# Antibody mutants against a Rhizophagus Piwi domain-containing protein

A proline in a loop of the target sits among histidine and phenylalanine rings from the antibody's light chain. The target is a Piwi domain-containing protein from Rhizophagus, possibly a single domain of it, and the binder is an antibody Fv.

Target sequence: MALLQVDPRQLLYSQCCVKPSFKDGKTVEDTITGLVNGTLSPENIPIMRVCILPDGTMHSLDNRRLYAFKEAINRGGTFKTVTVERSSNLNSLKWKMNNSSSENWSQVVVKFNCRPYRN

Starting binder: VH: EVQLVESGGGLVQPGGSLRLSCAASGFTMIFYQMNWVRQAPGKGLEWVGQIAAKVLGSTTHYAESVKGRFTISRDDSKNSLYLQMNSLKTEDTAVYYCARFGSTKYFKKSYWGQGTTVTVSS VL: DIVMTQTPLSLSVTPGQPASISCKSSQSVVHKDFGDFLNWVLQKPGQSPQRLIYEVSKRDSGVPDRFSGSGSGTDFTLKISRVEAEDVGVYYCMQSLSLATFGQGTKLEIK

The structures and binding effects described here may be plausible, but all are computed rather than measured. H: marks heavy-chain residues, L: marks light-chain residues, and target residues have no prefix. Numbering runs sequentially along each chain. Each mutant is made from the parent, the best design so far, and compared with it.

## H:lysine 105 to tryptophan

H:Lys105, in CDR-H3, only grazes Asn98. Is the tryptophan mutant predicted to be a stronger or weaker binder than the parent?

Result: Neither, about on par, so the parent stays. The ring lies against Leu53 and Lys94, but H:Tyr106 loses its contact with Lys94. Gain and loss may cancel.

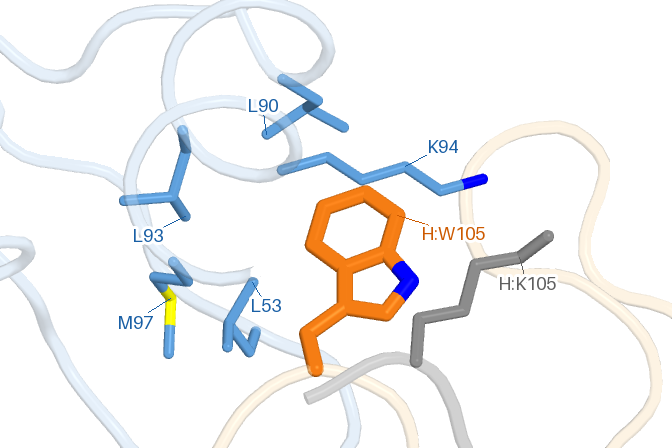
H:lysine 105 to tryptophan, with the old side chain gray, the new one orange, and target residues including Leu53 and Lys94 blue. Here and below, any dashes link polar atoms that lie close in one sampled model; a bond that most other predictions lack is treated as absent in the text.

## H:lysine 108 to asparagine

Consider asparagine in place of H:Lys108, a CDR-H3 residue with no lasting target contact. Does it raise, lower, or preserve predicted binding?

Result: It preserves it, and the parent is unchanged. Asparagine forms a hydrogen bond to Asp55, which may do little more than replace bonds to water.

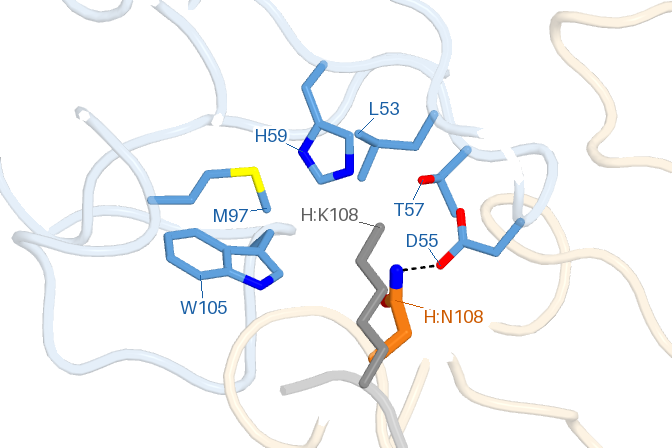
H:lysine 108 to asparagine, shown with Asp55, Thr57 and His59.

## H:serine 103 to aspartate

H:Ser103, in CDR-H3, rests against Asp55. Aspartate here: keep or toss, binding-wise?

Result: Either. Predicted binding is about the same, and serine stays. The contact with Asp55 persists despite the like charges, perhaps because solvent screens them.

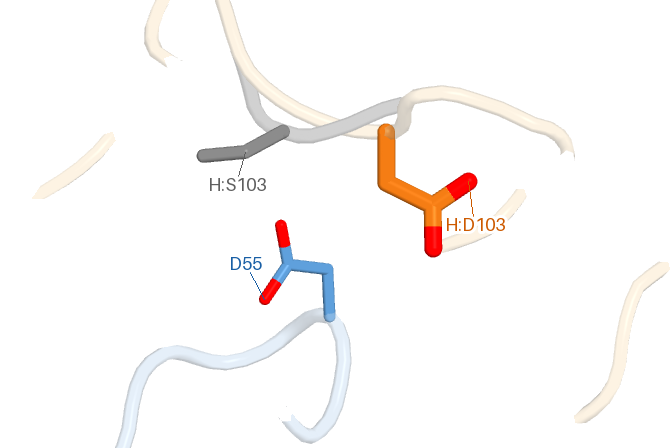
H:serine 103 to aspartate, beside Asp55.

## H:phenylalanine 31 to tryptophan

H:Phe31, in CDR-H1, nestles against Gln10, Leu11, Leu12 and Ser106. What is the verdict on tryptophan: a help, a hindrance, or neither?

Result: A large hindrance to predicted binding, so phenylalanine stays. The mutant cannot be placed reliably on the target, leaving its contacts unknown. The larger double ring may not fit where a phenyl ring does.

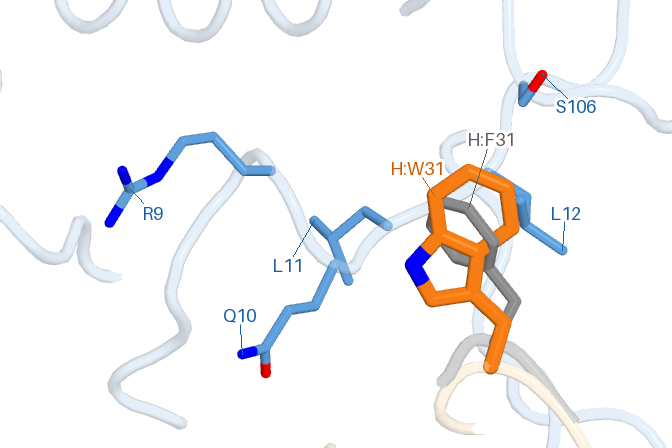
H:phenylalanine 31 to tryptophan, with Gln10, Leu11, Leu12 and Ser106.

## H:leucine 56 to isoleucine

H:Leu56, in CDR-H2, touches Ile52 and Gly56. Plainly put, does isoleucine help or harm binding?

Result: Neither, in the prediction, and leucine remains. Isoleucine holds the same contacts and adds Met58, while H:Tyr32 loses Thr57. A nonpolar side chain of equal size seems to serve these strand residues equally well.

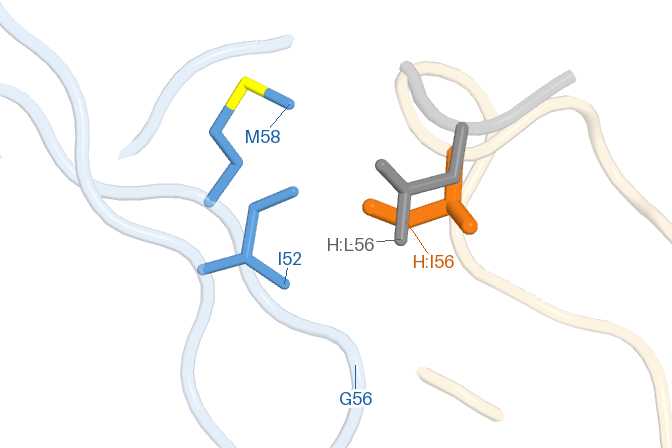
H:leucine 56 to isoleucine, with Ile52, Gly56 and Met58.

## H:serine 103 to glycine

H:Ser103 lies against Asp55. What consequence does glycine, which has no side chain, have for binding?

Result: Essentially none is predicted, and the parent stands. The position no longer touches the target steadily, suggesting that serine's contact is worth little in this parent.

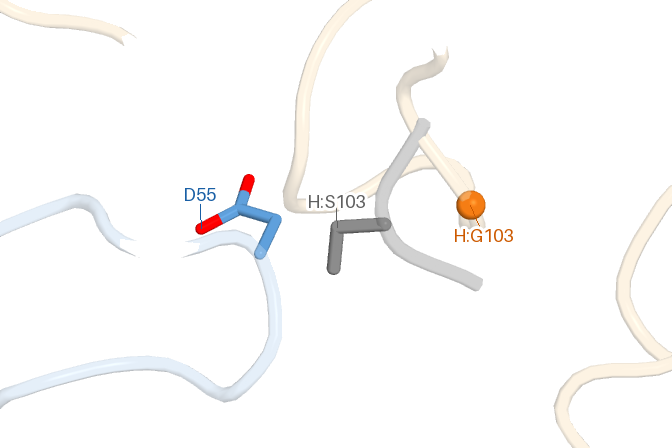
H:serine 103 to glycine, shown with Asp55.

## H:lysine 105 to glutamine

Glutamine removes the positive charge of H:Lys105, which just brushes Asn98. Is this mutant a stronger or weaker binder than the parent?

Result: Neither; it is predicted to be about level, so lysine stays. Glutamine brushes Asn98 just as lightly. With lysine, tryptophan and glutamine faring alike, the position appears tolerant of both charge and size.

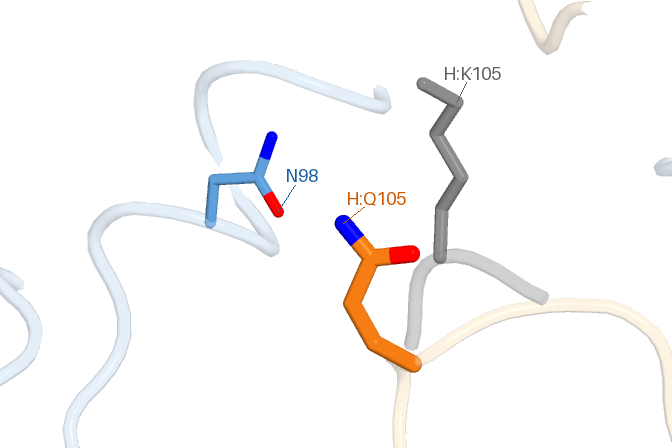
H:lysine 105 to glutamine near Asn98, with the parent laid onto the mutant's pose.

## H:alanine 53 to lysine

Consider lysine in place of H:Ala53, a CDR-H2 residue in faint contact with Gly56. Does it raise, lower, or preserve binding?

Result: It lowers predicted binding sharply and is dropped. No dependable bound arrangement emerges. Alanine probably sits where the chains approach closely, leaving little room for a long, charged side chain.

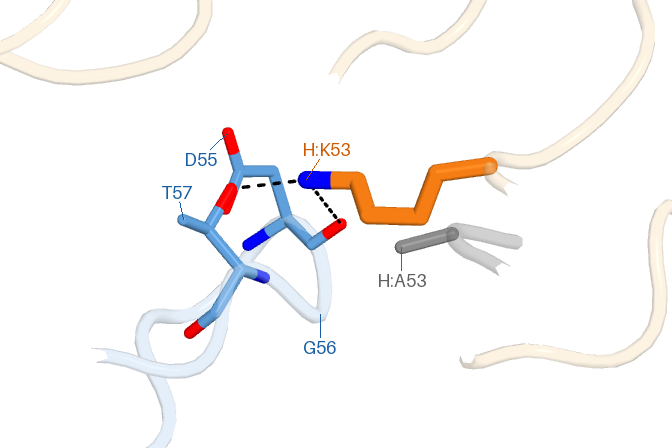
H:alanine 53 to lysine, with Asp55, Gly56 and Thr57.

## H:tyrosine 32 to lysine

H:Tyr32, in CDR-H1, leans on Thr57. Lysine here: keep or toss?

Result: Toss; predicted binding is far worse. The modelled complex is too uncertain to show new contacts. The ring may supply a flat surface or brace the neighbouring loops in a way that flexible lysine cannot.

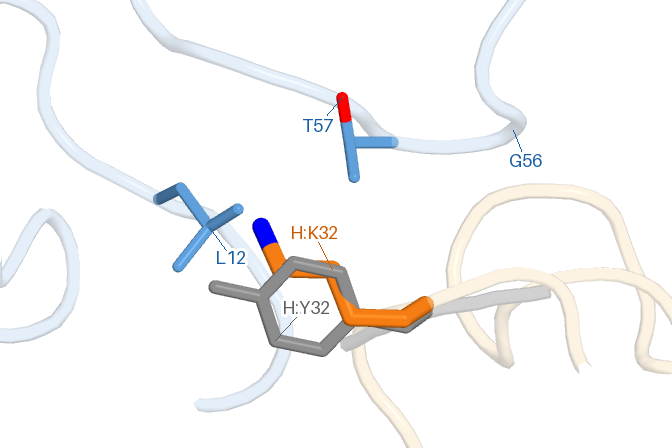
H:tyrosine 32 to lysine, with the mutant laid onto the parent's pose near Leu12, Gly56 and Thr57.

## H:leucine 56 to glycine

Glycine removes the side chain that H:Leu56 sets against Ile52 and Gly56. Is that a help, a hindrance, or neither for binding?

Result: A hindrance, as computed, so leucine stays. Glycine makes no lasting contact with the target. Since isoleucine is tolerated, the likely need is nonpolar bulk, though glycine may also loosen the loop.

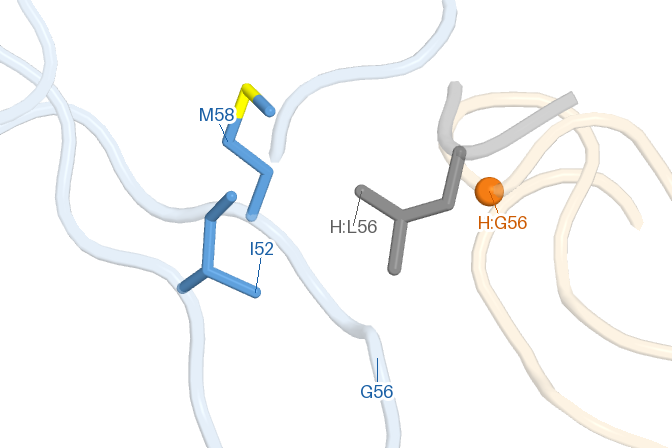
H:leucine 56 to glycine, with the target's Ile52, Gly56 and Met58.

## L:phenylalanine 37 to alanine

L:Phe37, in CDR-L1, joins L:His31 and L:Phe34 around the loop proline, Pro54. Does cutting it back to alanine help or harm binding?

Result: Neither, really; predicted binding holds and the parent is unchanged. Alanine loses the contact with Pro54, so the ring seems to bring little net benefit.

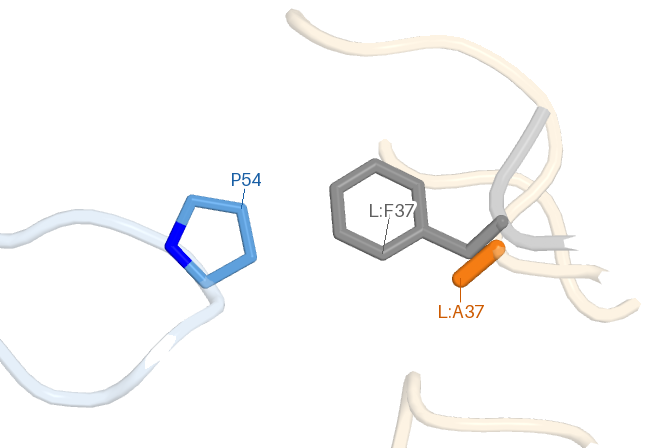
L:phenylalanine 37 to alanine, shown with Pro54.

## H:phenylalanine 31 to aspartate

H:Phe31 covers Gln10, Leu11, Leu12 and Ser106. What consequence does a small, acidic aspartate have?

Result: Predicted binding becomes weaker, and the mutation is set aside. Aspartate still touches Gln10 and Leu12 but loses Leu11 and Ser106, while H:Tyr32 picks up Leu12. A carboxylate is probably poor cover for leucines. Taken with the tryptophan mutant, this suggests that both size and nonpolar character matter.

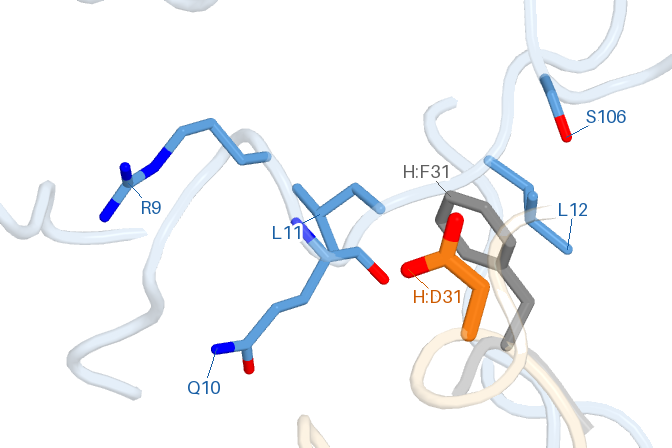
H:phenylalanine 31 to aspartate, with Gln10, Leu11, Leu12 and Ser106.

## H:tyrosine 106 to alanine

H:Tyr106, in CDR-H3, lies against the helix residues Lys94 and Met97. Is the alanine mutant a stronger or weaker binder than the parent?

Result: Neither, about on par in the prediction, and tyrosine remains. Alanine touches Met97 and the target's Trp105, while H:Lys105 settles against Asn98. The loop may adjust enough to make up for the missing ring.

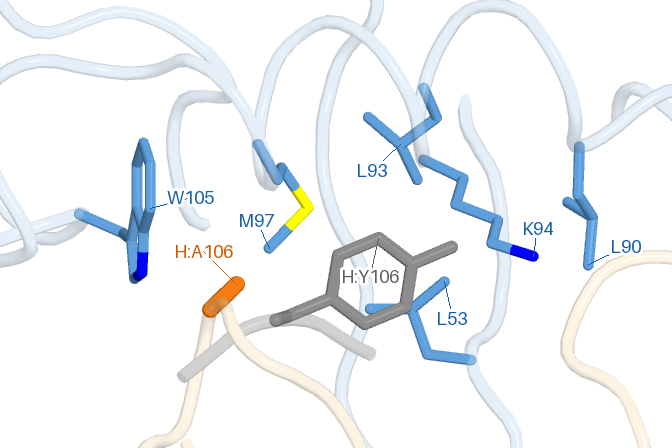
H:tyrosine 106 to alanine, with the target's Lys94, Met97 and Trp105.

## L:phenylalanine 37 to leucine

Consider leucine in place of L:Phe37, whose ring meets Pro54. Does it raise, lower, or preserve binding?

Result: It raises predicted binding greatly, and this mutant becomes the parent. Leucine keeps the Pro54 contact, and H:Lys108 gains one with Glu103. Leucine may fit more comfortably than a rigid ring while retaining the reach that alanine lacks. The contacts alone do not explain so large a gain.

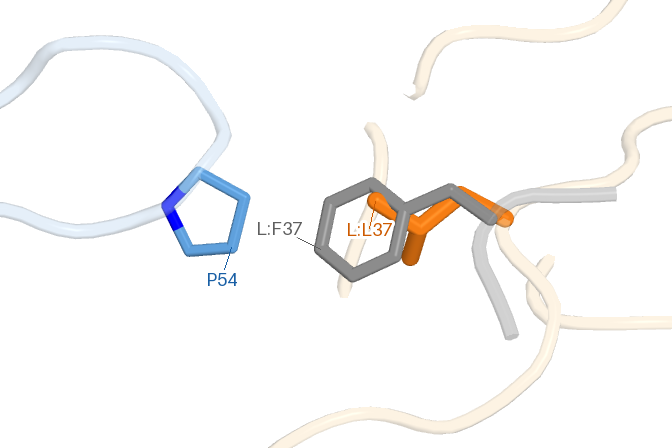
L:phenylalanine 37 to leucine, shown with Pro54.

## H:glycine 102 to serine

H:Gly102, in CDR-H3, has no regular contact with the target. Serine here: keep or toss?

Result: Keep; predicted binding improves, and the new parent carries both H:Ser102 and L:Leu37. Serine itself only skims Asp55. Elsewhere H:Ile30 meets Gln10, H:Ser103 meets Pro54 and H:Phe107 meets Asn104, while H:Lys108 leaves Glu103. The benefit is probably indirect, since replacing a flexible glycine can steady a loop and position its neighbours.

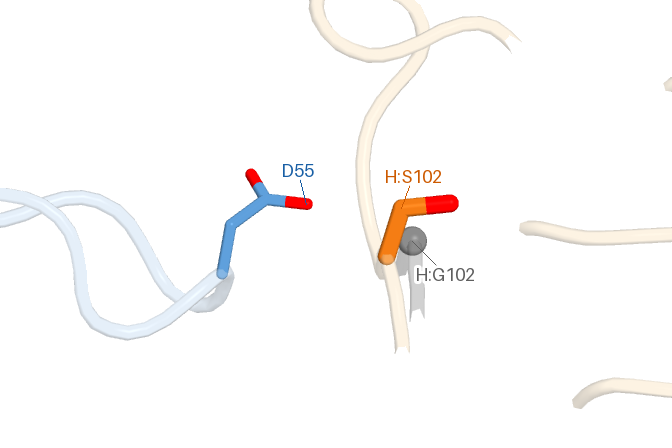
H:glycine 102 to serine, near Asp55.

## L:phenylalanine 34 to serine

L:Phe34, in CDR-L1, presses against Leu53, Pro54 and Lys94. What is the verdict on serine: a help, a hindrance, or neither?

Result: A hindrance to predicted binding, so phenylalanine stays. Serine loses Leu53 and scarcely reaches Pro54 and Lys94. H:Ile30 also leaves Gln10 and H:Ser103 leaves Pro54 and Asp55, although H:Lys108 regains Glu103. The ring likely bridges nonpolar surface between the proline loop and the helix, helping to seat both antibody chains.

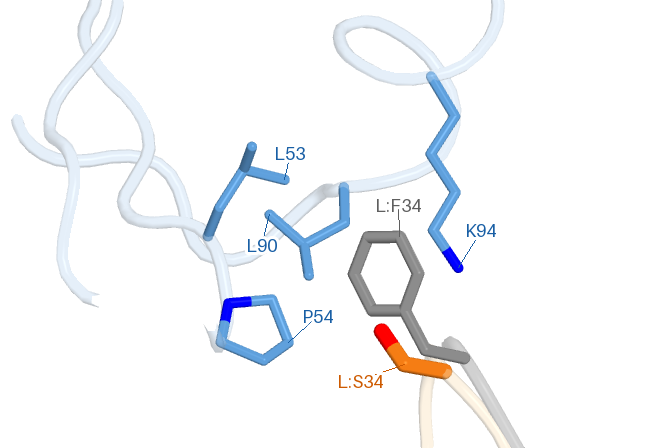
L:phenylalanine 34 to serine, with Leu53, Pro54, Leu90 and Lys94.

## Which design comes out ahead?

The best design combines L:phenylalanine 37 to leucine with H:glycine 102 to serine. It is predicted to bind far better than the start, and its interface is modelled with confidence.

Final binder: VH: EVQLVESGGGLVQPGGSLRLSCAASGFTMIFYQMNWVRQAPGKGLEWVGQIAAKVLGSTTHYAESVKGRFTISRDDSKNSLYLQMNSLKTEDTAVYYCARFSSTKYFKKSYWGQGTTVTVSS VL: DIVMTQTPLSLSVTPGQPASISCKSSQSVVHKDFGDLLNWVLQKPGQSPQRLIYEVSKRDSGVPDRFSGSGSGTDFTLKISRVEAEDVGVYYCMQSLSLATFGQGTKLEIK

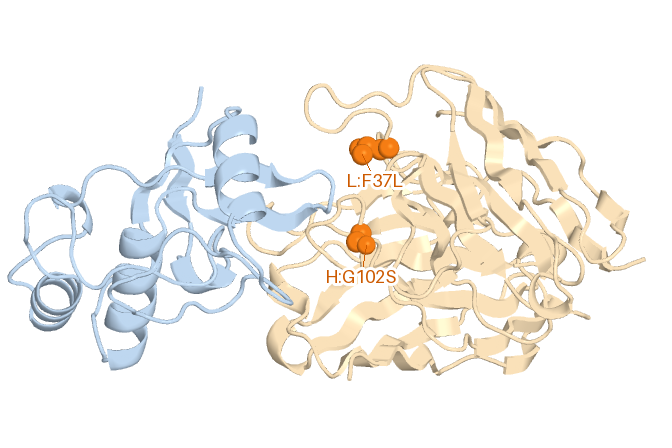
The whole final complex, with the target pale blue, the binder pale orange, and H:Ser102 and L:Leu37 as orange spheres.

## What does this target want from a binder?

The predictions favor well-fitted nonpolar side chains around Pro54: the ring of L:Phe34, and leucine rather than phenylalanine or alanine at L:37. On the heavy chain, they favor H:Phe31 over the stretch from Gln10 to Leu12, H:Tyr32 beside Thr57, little bulk at H:53, and leucine or isoleucine at H:56 against Ile52. H:Val55 and L:Asp33 add backbone hydrogen bonds with Gln10 and Lys94 respectively, though no mutant tests them.

In CDR-H3, the predictions favor serine over glycine at H:102. In the final model, H:Ser103 and H:Thr104 hydrogen-bond to Asp55, H:Lys105 and H:Tyr106 hydrogen-bond to Asn98, and H:Tyr106 and H:Phe107 rest on the target's Trp105. A contact need not be a requirement, however: the mutations tried at H:103, H:105, H:106 and H:108 leave the starting binder's predicted binding about the same.

The changes to avoid most, by these predictions, are tryptophan at H:31 and lysine at H:32 or H:53. Giving up nonpolar bulk is also disfavored, whether through aspartate at H:31, glycine at H:56 or serine at L:34.